# Antibody Fv substitutions against a Nif11 domain-containing protein

The surface covered by the antibody is a largely polar patch of helices and connecting loops on a Nif11 domain-containing protein from *Spirochaeta isovalerica*. All structures and binding effects described here are computed, not measured.

Target sequence: MKNFIDFIIDAAKDSKLSDEFSSHVNESSHQTISSWFKEKGYDVHENECKKIIDNKDSLSSKNLGLYPY

Starting Fv: VH: EVQLEQSGAELMKPGASVKISCKATGYTFTKSAIEWIKQRPGHSLEWIGEIGPKAGKTYYNEKVKGKVTFTADASSNTAYMQLSSLTSEDSAVYYCARGGSGLDYWGQGTTLTVSS VL: DIELTQSPATLSVTPGDSVSLSCRASQSVDDFVHWYQQKSHESPRLLIKYATTLESGIPSRFSGSGSGTDFTLSINSVETEDFGVYFCQQSYGIPSTFGGGTKLDIK

Computed backbone of the complex, before any changes:
Amino acid sequence: MKNFIDFIIDAAKDSKLSDEFSSHVNESSHQTISSWFKEKGYDVHENECKKIIDNKDSLSSKNLGLYPY
Amino acid sequence: EVQLEQSGAELMKPGASVKISCKATGYTFTKSAIEWIKQRPGHSLEWIGEIGPKAGKTYYNEKVKGKVTFTADASSNTAYMQLSSLTSEDSAVYYCARGGSGLDYWGQGTTLTVSS
Amino acid sequence: DIELTQSPATLSVTPGDSVSLSCRASQSVDDFVHWYQQKSHESPRLLIKYATTLESGIPSRFSGSGSGTDFTLSINSVETEDFGVYFCQQSYGIPSTFGGGTKLDIK
Repeated sequence: MKNFIDFIIDAAKDSKLSDEFSSHVNESSHQTISSWFKEKGYDVHENECKKIIDNKDSLSSKNLGLYPY
Repeated sequence: EVQLEQSGAELMKPGASVKISCKATGYTFTKSAIEWIKQRPGHSLEWIGEIGPKAGKTYYNEKVKGKVTFTADASSNTAYMQLSSLTSEDSAVYYCARGGSGLDYWGQGTTLTVSS
Repeated sequence: DIELTQSPATLSVTPGDSVSLSCRASQSVDDFVHWYQQKSHESPRLLIKYATTLESGIPSRFSGSGSGTDFTLSINSVETEDFGVYFCQQSYGIPSTFGGGTKLDIK
């Protein structure tokens, strides 16, 4: 099963996936972001989902290692 | 000052539909989930579900699937919950609340009474 | 669904007493439990998030503890404004669920 690191790698290659994540993370609770990852084929622990939501401004598509310059 | 202002009390007949509104002020509406909670006298609080206000992604409690529809209008900072095919079991106070890290702000509640 | 069982159902105390309210989950929810206070004819108010974190603006006499399945809300030296109903909520899974509440009454 793919994890969060696998998600980061996949999102770097797929702008649609990256854009979906950025949109969803900005307006989700941690339990619904967990459900979203599962729908996409990623197993991301609830504690990691909490960290993601707590840091959502830093984890937008612009900040997921996709340097926009 | 975050505020969620809900539409007023509703008195409805069985079989009807109703739409409850929740207008947000004091924060960026599209940066937080809106969650909906039902409270019947003598029952626990019941999570109905959640909507992401910009993209419109919804999550429903399985118990209310087919009864409830969430929508949101980002231009008016308003979330909506529609209940269809009303029965007396739908009589309750309904709250909208801002999600994320616990439900930190709640609307004042909308009382729905369904009577024959 | 993850069931939350609150005890006791009612707790009668005198102002100045210290109390503990219990919330038990039917399975582990890590620390994904939140506590709310609801006074008569009012919306719930968030007190504690993630089991132990005091919400901004909430008096320090409130505290939370626990993880996994057993959670406690403590009120050190109850004041008259603290009487009302207290709910725990788990946000670990979908659907999110609430306990049945503990009513804190004046003795």

Antibody residues are marked HC (heavy chain) or LC (light chain), and unmarked residues belong to the target. Numbering runs sequentially along each chain. Each mutant is compared with the parent sequence, the best design up to that point.

## 1. HC positions 50, 52 and 100

Changing HC glutamate 50 to glutamine, HC glycine 52 to tyrosine and HC glycine 100 to tyrosine decreases predicted affinity. In CDR-H2, HC Glu50 hydrogen-bonds to Ser29 and Thr32, while the glycines lie at the edge of contact. The mutant has no reliable pose, so lost charge and added bulk both remain possible causes.

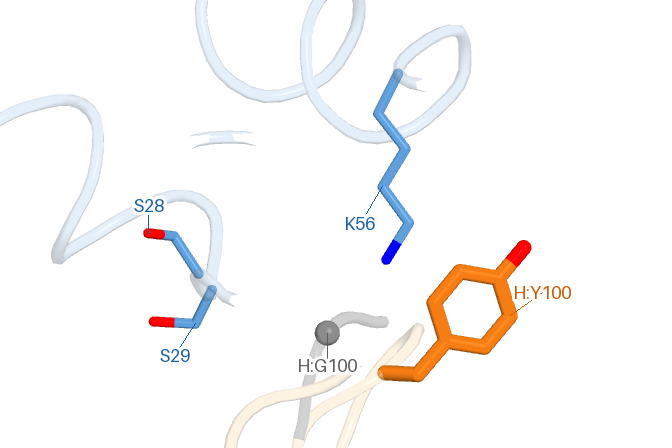
HC glycine 100 to tyrosine, overlaid on the parent pose near Ser28, Ser29 and Lys56, with the old side chain gray, the new orange and target residues blue. Dashes in these pictures mark polar contacts in a single prediction; the text goes by what most predictions agree on, which may be fewer bonds.

## 2. HC position 50

With HC glutamate 50 to leucine alone, the antibody is predicted to bind far more weakly. No convincing complex emerges. Leucine cannot accept hydrogen bonds from Ser29 or Thr32, which suggests that these polar contacts anchor the interface.

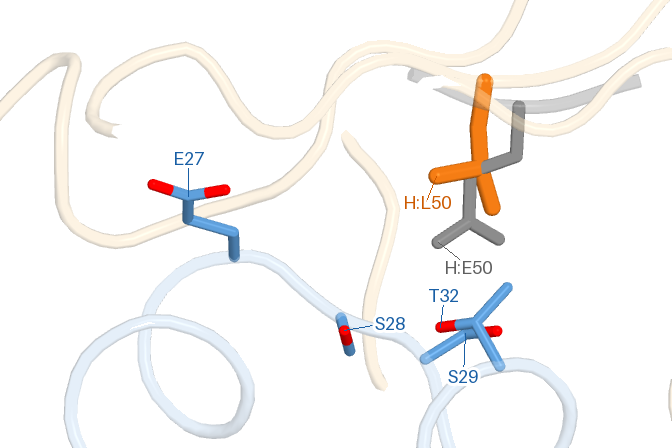
HC glutamate 50 to leucine, near Ser29 and Thr32.

## 3. HC positions 31 and 52, LC position 91

Together, HC lysine 31 to phenylalanine, HC glycine 52 to asparagine and LC serine 91 to threonine make binding much less likely, by the model. In the parent sequence, the HC Lys31 backbone bonds to Lys56 and LC Ser91 bonds to His30. The mutant's placement is uncertain, and no single substitution can be blamed.

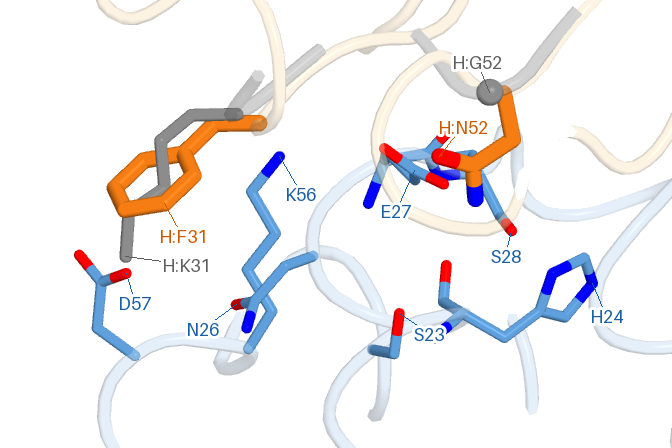
HC lysine 31 to phenylalanine and HC glycine 52 to asparagine, overlaid on the parent pose near Glu27 and Lys56.

## 4. HC position 57

Predicted affinity increases with HC lysine 57 to glutamine. This CDR-H2 residue gives up a salt bridge with Glu39 but still rests against His24, and now hydrogen-bonds to Ser28 and the Ser23 backbone. The amide, both donor and acceptor, apparently gains enough to offset the lost ion pair and a lost bond from HC Tyr59 to the Thr32 backbone. The mutant becomes the parent sequence.

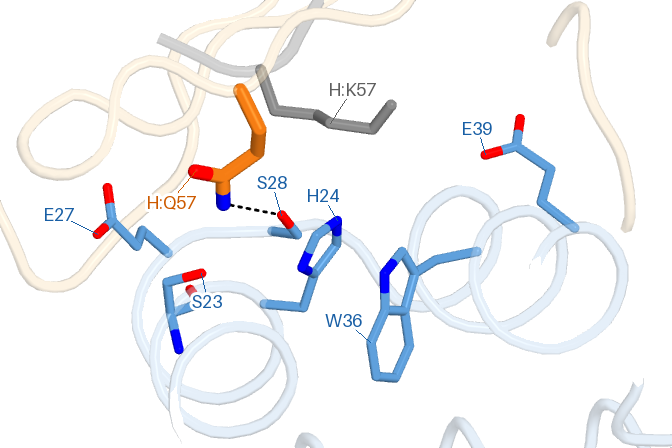
HC lysine 57 to glutamine, with Ser23, His24, Ser28 and Glu39.

## 5. LC position 91

LC serine 91 to asparagine leaves predicted affinity about the same. In CDR-L3, a backbone hydrogen bond to His30 gives way to packing against His30 and Gln31. New bonds from HC Glu35 and HC Glu50 to Gln31, and from HC Gly100 to His30, bring no net benefit, and serine stays.

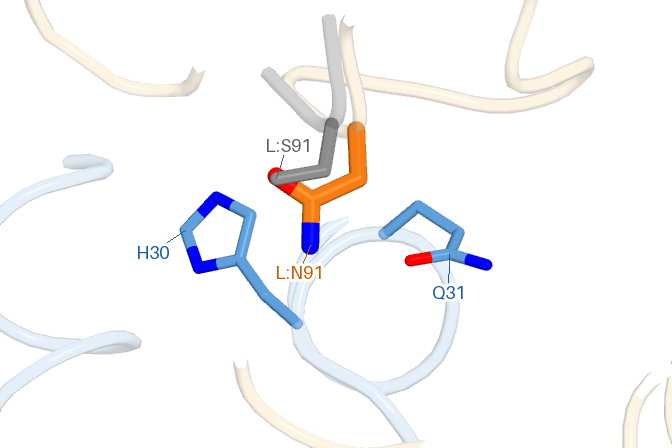
LC serine 91 to asparagine, beside His30 and Gln31.

## 6. HC position 31

The HC lysine 31 to arginine mutant is predicted to bind more tightly. This CDR-H1 position keeps its backbone bond to Lys56 and adds a hydrogen bond to Asn26 and a salt bridge with Asp57. The broad guanidinium group probably bridges partners that lysine does not engage. Arginine is carried forward.

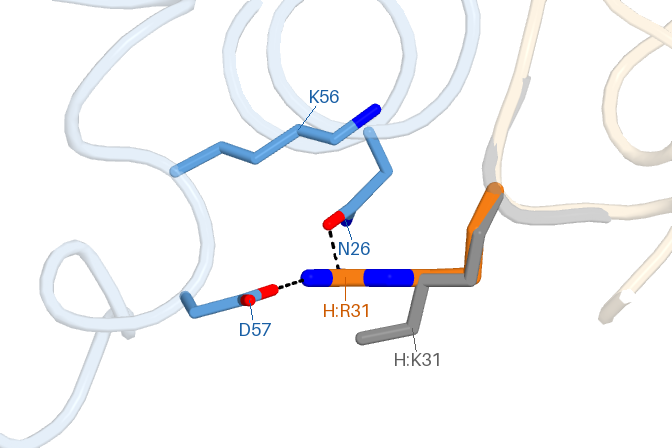
HC lysine 31 to arginine, with Asn26, Lys56 and Asp57.

## 7. LC position 94

Predicted binding is essentially unchanged by LC isoleucine 94 to leucine. Both isomers lie against Gln31 and Thr32, and leucine also reaches Ser35. Either aliphatic shape seems acceptable in this part of CDR-L3, and the parent sequence stands.

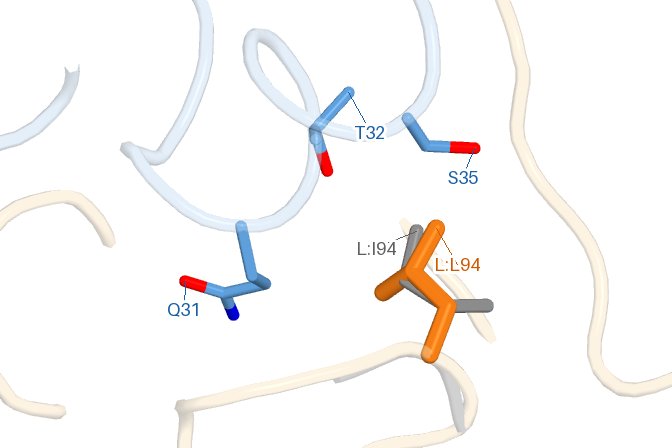
LC isoleucine 94 to leucine, against Gln31, Thr32 and Ser35.

## 8. HC position 52, LC position 91

Pairing HC glycine 52 to proline with LC serine 91 to leucine sharply decreases predicted affinity. The original residues only graze Glu27 and the His30–Gln31 pair, respectively, and the mutant cannot be placed with confidence. Every replacement of HC Gly52 so far accompanies a predicted loss, hinting at limited room, although none is tested alone.

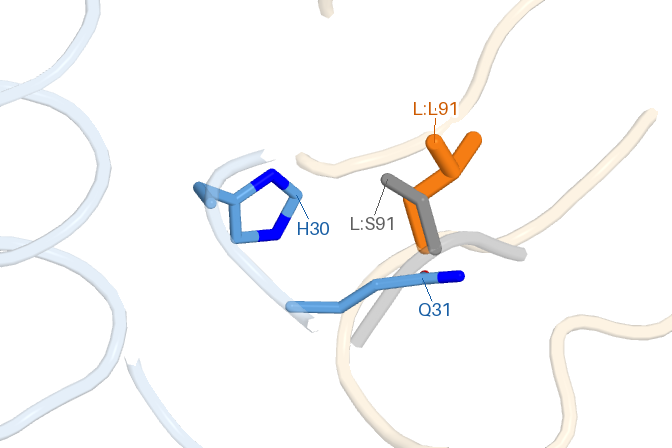
LC serine 91 to leucine, near His30 and Gln31.

## 9. HC positions 50 and 55

A mutant carrying HC glutamate 50 to histidine and HC alanine 55 to histidine is far less likely to bind, by the model. It lacks a dependable pose. Losing the carboxylate that holds Ser29 and Thr32 could suffice, though a ring at HC position 55, whose backbone bonds to Glu27, may also contribute.

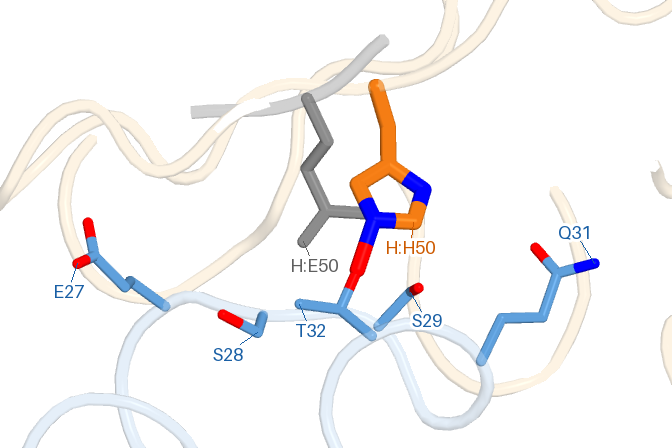
HC glutamate 50 to histidine, near Ser29 and Thr32.

## 10. HC position 33, LC position 91

With HC alanine 33 to proline and LC serine 91 to threonine, the Fv is predicted to bind more tightly. Proline, lacking an amide hydrogen, gives up a backbone bond to Glu27 but extends packing from Ser28 to the whole Glu27–Ser29 loop. LC Thr91 settles against Gln31, and HC Glu50 against Ser29. A closer fit plausibly explains the gain, which cannot be divided between the substitutions. Both enter the parent sequence.

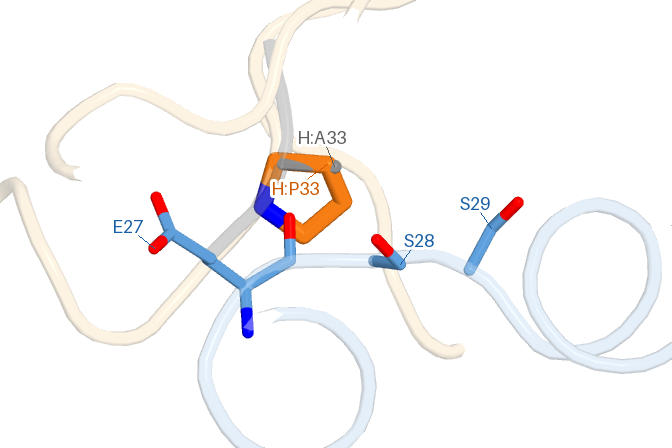
HC alanine 33 to proline, against Glu27, Ser28 and Ser29.

## 11. LC position 32

Predicted affinity decreases greatly with LC phenylalanine 32 to glutamine. The CDR-L1 ring covers Glu46, Asn47 and Lys50, whereas glutamine leaves that helix to contact and hydrogen-bond with His30. The new bond appears to be a poor exchange for broad aromatic packing.

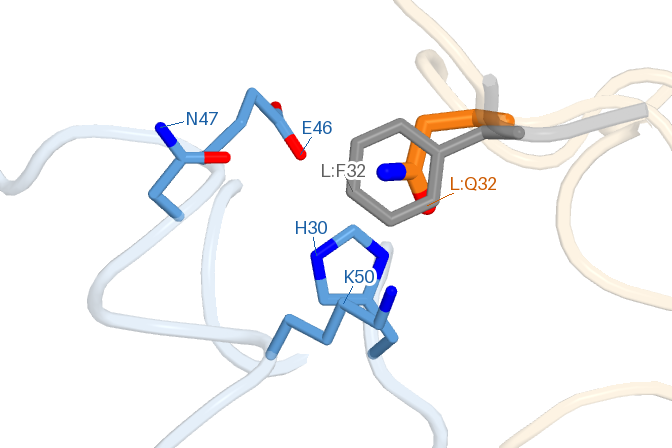
LC phenylalanine 32 to glutamine, with His30, Glu46, Asn47 and Lys50.

## 12. LC position 92

LC tyrosine 92 to aspartate has little effect on predicted affinity and is not retained. A ring resting on Glu46 is replaced by a negative charge close to that same acid. This looks unfavorable, and the contacts do not explain the tolerance.

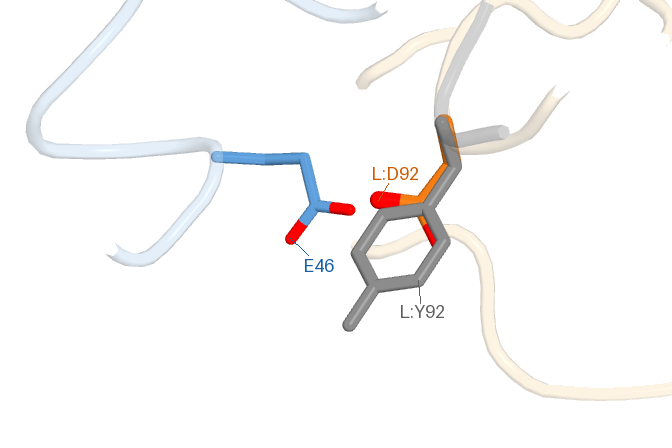
LC tyrosine 92 to aspartate, beside Glu46.

## 13. HC position 54

After HC lysine 54 to asparagine, the antibody is about as likely to bind, by the model. Both residues bond to Glu27 through their own backbone, which probably makes the side chain secondary. Lysine remains.

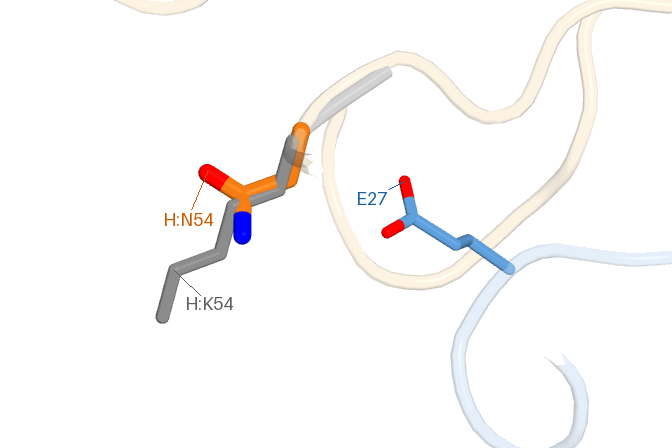
HC lysine 54 to asparagine, beside Glu27.

## 14. LC position 91

LC threonine 91 to proline makes no appreciable difference to predicted binding. Contact with Gln31 is exchanged for packing and a backbone hydrogen bond at His30. The trade seems even, and the parent sequence keeps threonine.

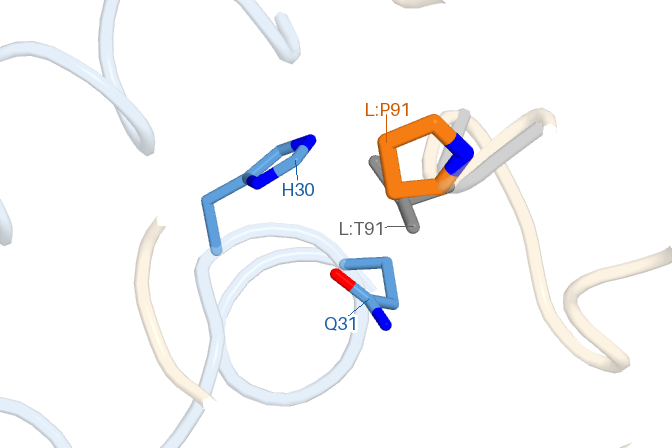
LC threonine 91 to proline, near His30 and Gln31.

## 15. HC position 32, LC positions 94 and 96

Combining HC serine 32 to isoleucine, LC isoleucine 94 to leucine and LC serine 96 to threonine increases predicted affinity. LC Thr96 presses on Gln31, which serine only brushes, and LC Leu94 shifts from Thr32 to Ser35 while keeping Gln31. HC Ile32 makes little contact itself, but neighboring HC Thr30 and HC Arg31 gain contacts with Asn26, and HC Gln57 with Glu27. Leucine alone is neutral in mutant 7, so the gain probably needs at least one of the other substitutions. All three are carried forward.

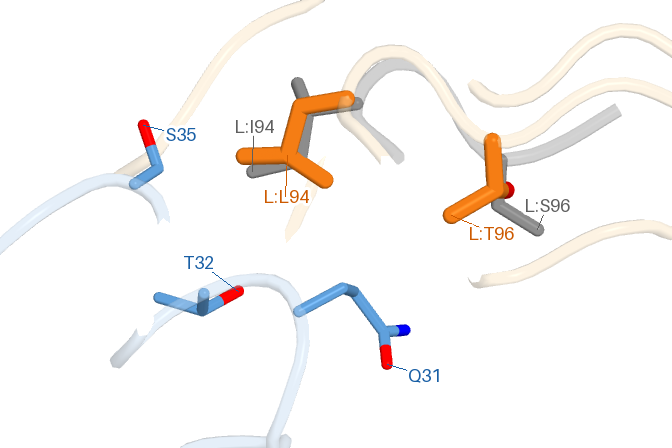
LC isoleucine 94 to leucine and LC serine 96 to threonine, with Gln31, Thr32 and Ser35.

## 16. HC position 50

The HC glutamate 50 to serine mutant is predicted to bind much more weakly. Serine scarcely reaches Thr32, and the bonds to Ser29 and Thr32 disappear. HC Pro33 and HC Gln57 also lose loop contacts, despite new bonds from HC Tyr59 and LC Thr91. Polarity alone seems insufficient without glutamate's reach and carboxylate.

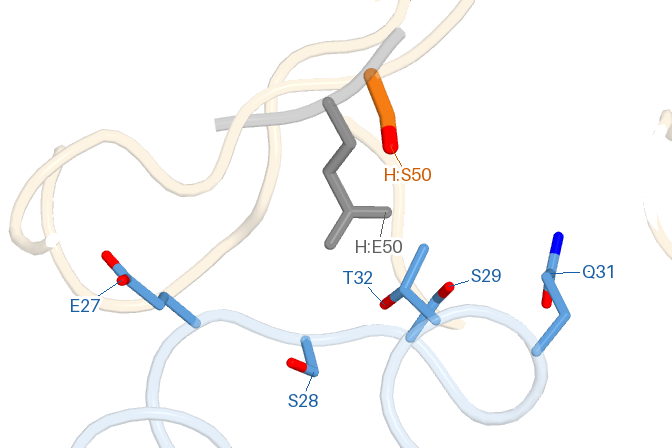
HC glutamate 50 to serine, near Ser29 and Thr32.

## 17. HC position 100, LC positions 30 and 50

Binding becomes less likely, by the model, with HC glycine 100 to arginine, LC aspartate 30 to tryptophan and LC tyrosine 50 to leucine. In CDR-H3, arginine bonds to the backbone of Val25, Asn26, Ser28 and His30 but approaches the like-charged Lys56. LC Trp30 gains packing on His45 and Asn47. Meanwhile, LC Leu50 loses tyrosine's hold on His30, and HC Thr30 and HC Arg31 release Asn26. These costs may outweigh the additions, but their individual effects are unresolved.

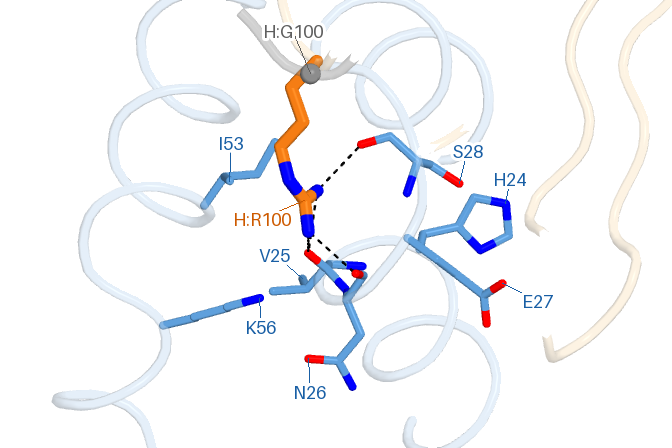
HC glycine 100 to arginine, with Val25, Asn26, Ser28 and Lys56.

## Final design and interface preferences

Mutant 15 is the best design, with a confidently modelled interface and much tighter predicted binding than the starting Fv. It carries HC Arg31, HC Ile32, HC Pro33, HC Gln57, LC Thr91, LC Leu94 and LC Thr96.

Final Fv: VH: EVQLEQSGAELMKPGASVKISCKATGYTFTRIPIEWIKQRPGHSLEWIGEIGPKAGQTYYNEKVKGKVTFTADASSNTAYMQLSSLTSEDSAVYYCARGGSGLDYWGQGTTLTVSS VL: DIELTQSPATLSVTPGDSVSLSCRASQSVDDFVHWYQQKSHESPRLLIKYATTLESGIPSRFSGSGSGTDFTLSINSVETEDFGVYFCQQTYGLPTTFGGGTKLDIK

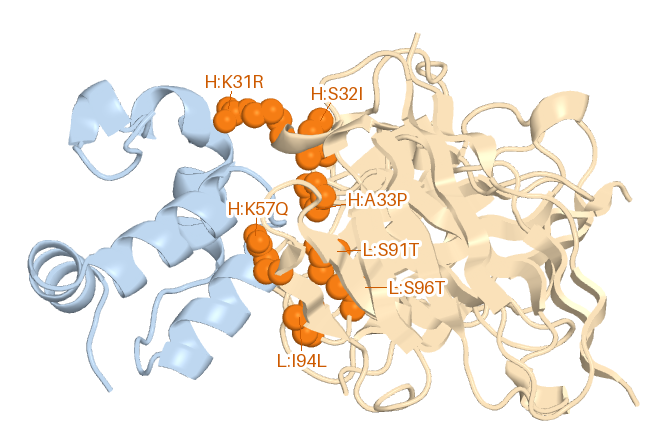
The final complex, with the target pale blue, the antibody pale orange and side chains that differ from the start as orange spheres.

The predictions most strongly favor glutamate at HC 50, bonded to Ser29 and Thr32, and phenylalanine at LC 32, covering the Glu46–Lys50 helix. They also favor arginine at HC 31 for Asn26 and Asp57, and glutamine at HC 57 for Ser23 and Ser28. Compact packing from HC Pro33 on the Glu27–Ser29 loop, and from LC Thr91 and LC Thr96 on Gln31, has support only in combinations.

HC 54 and LC 91, 92 and 94 tolerate some variation. The predictions argue against replacing HC Glu50 or trading the LC Phe32 ring for a polar side chain. More tentatively, they favor keeping LC Tyr50 against His30 and avoiding larger residues at HC Gly52 and HC Gly100.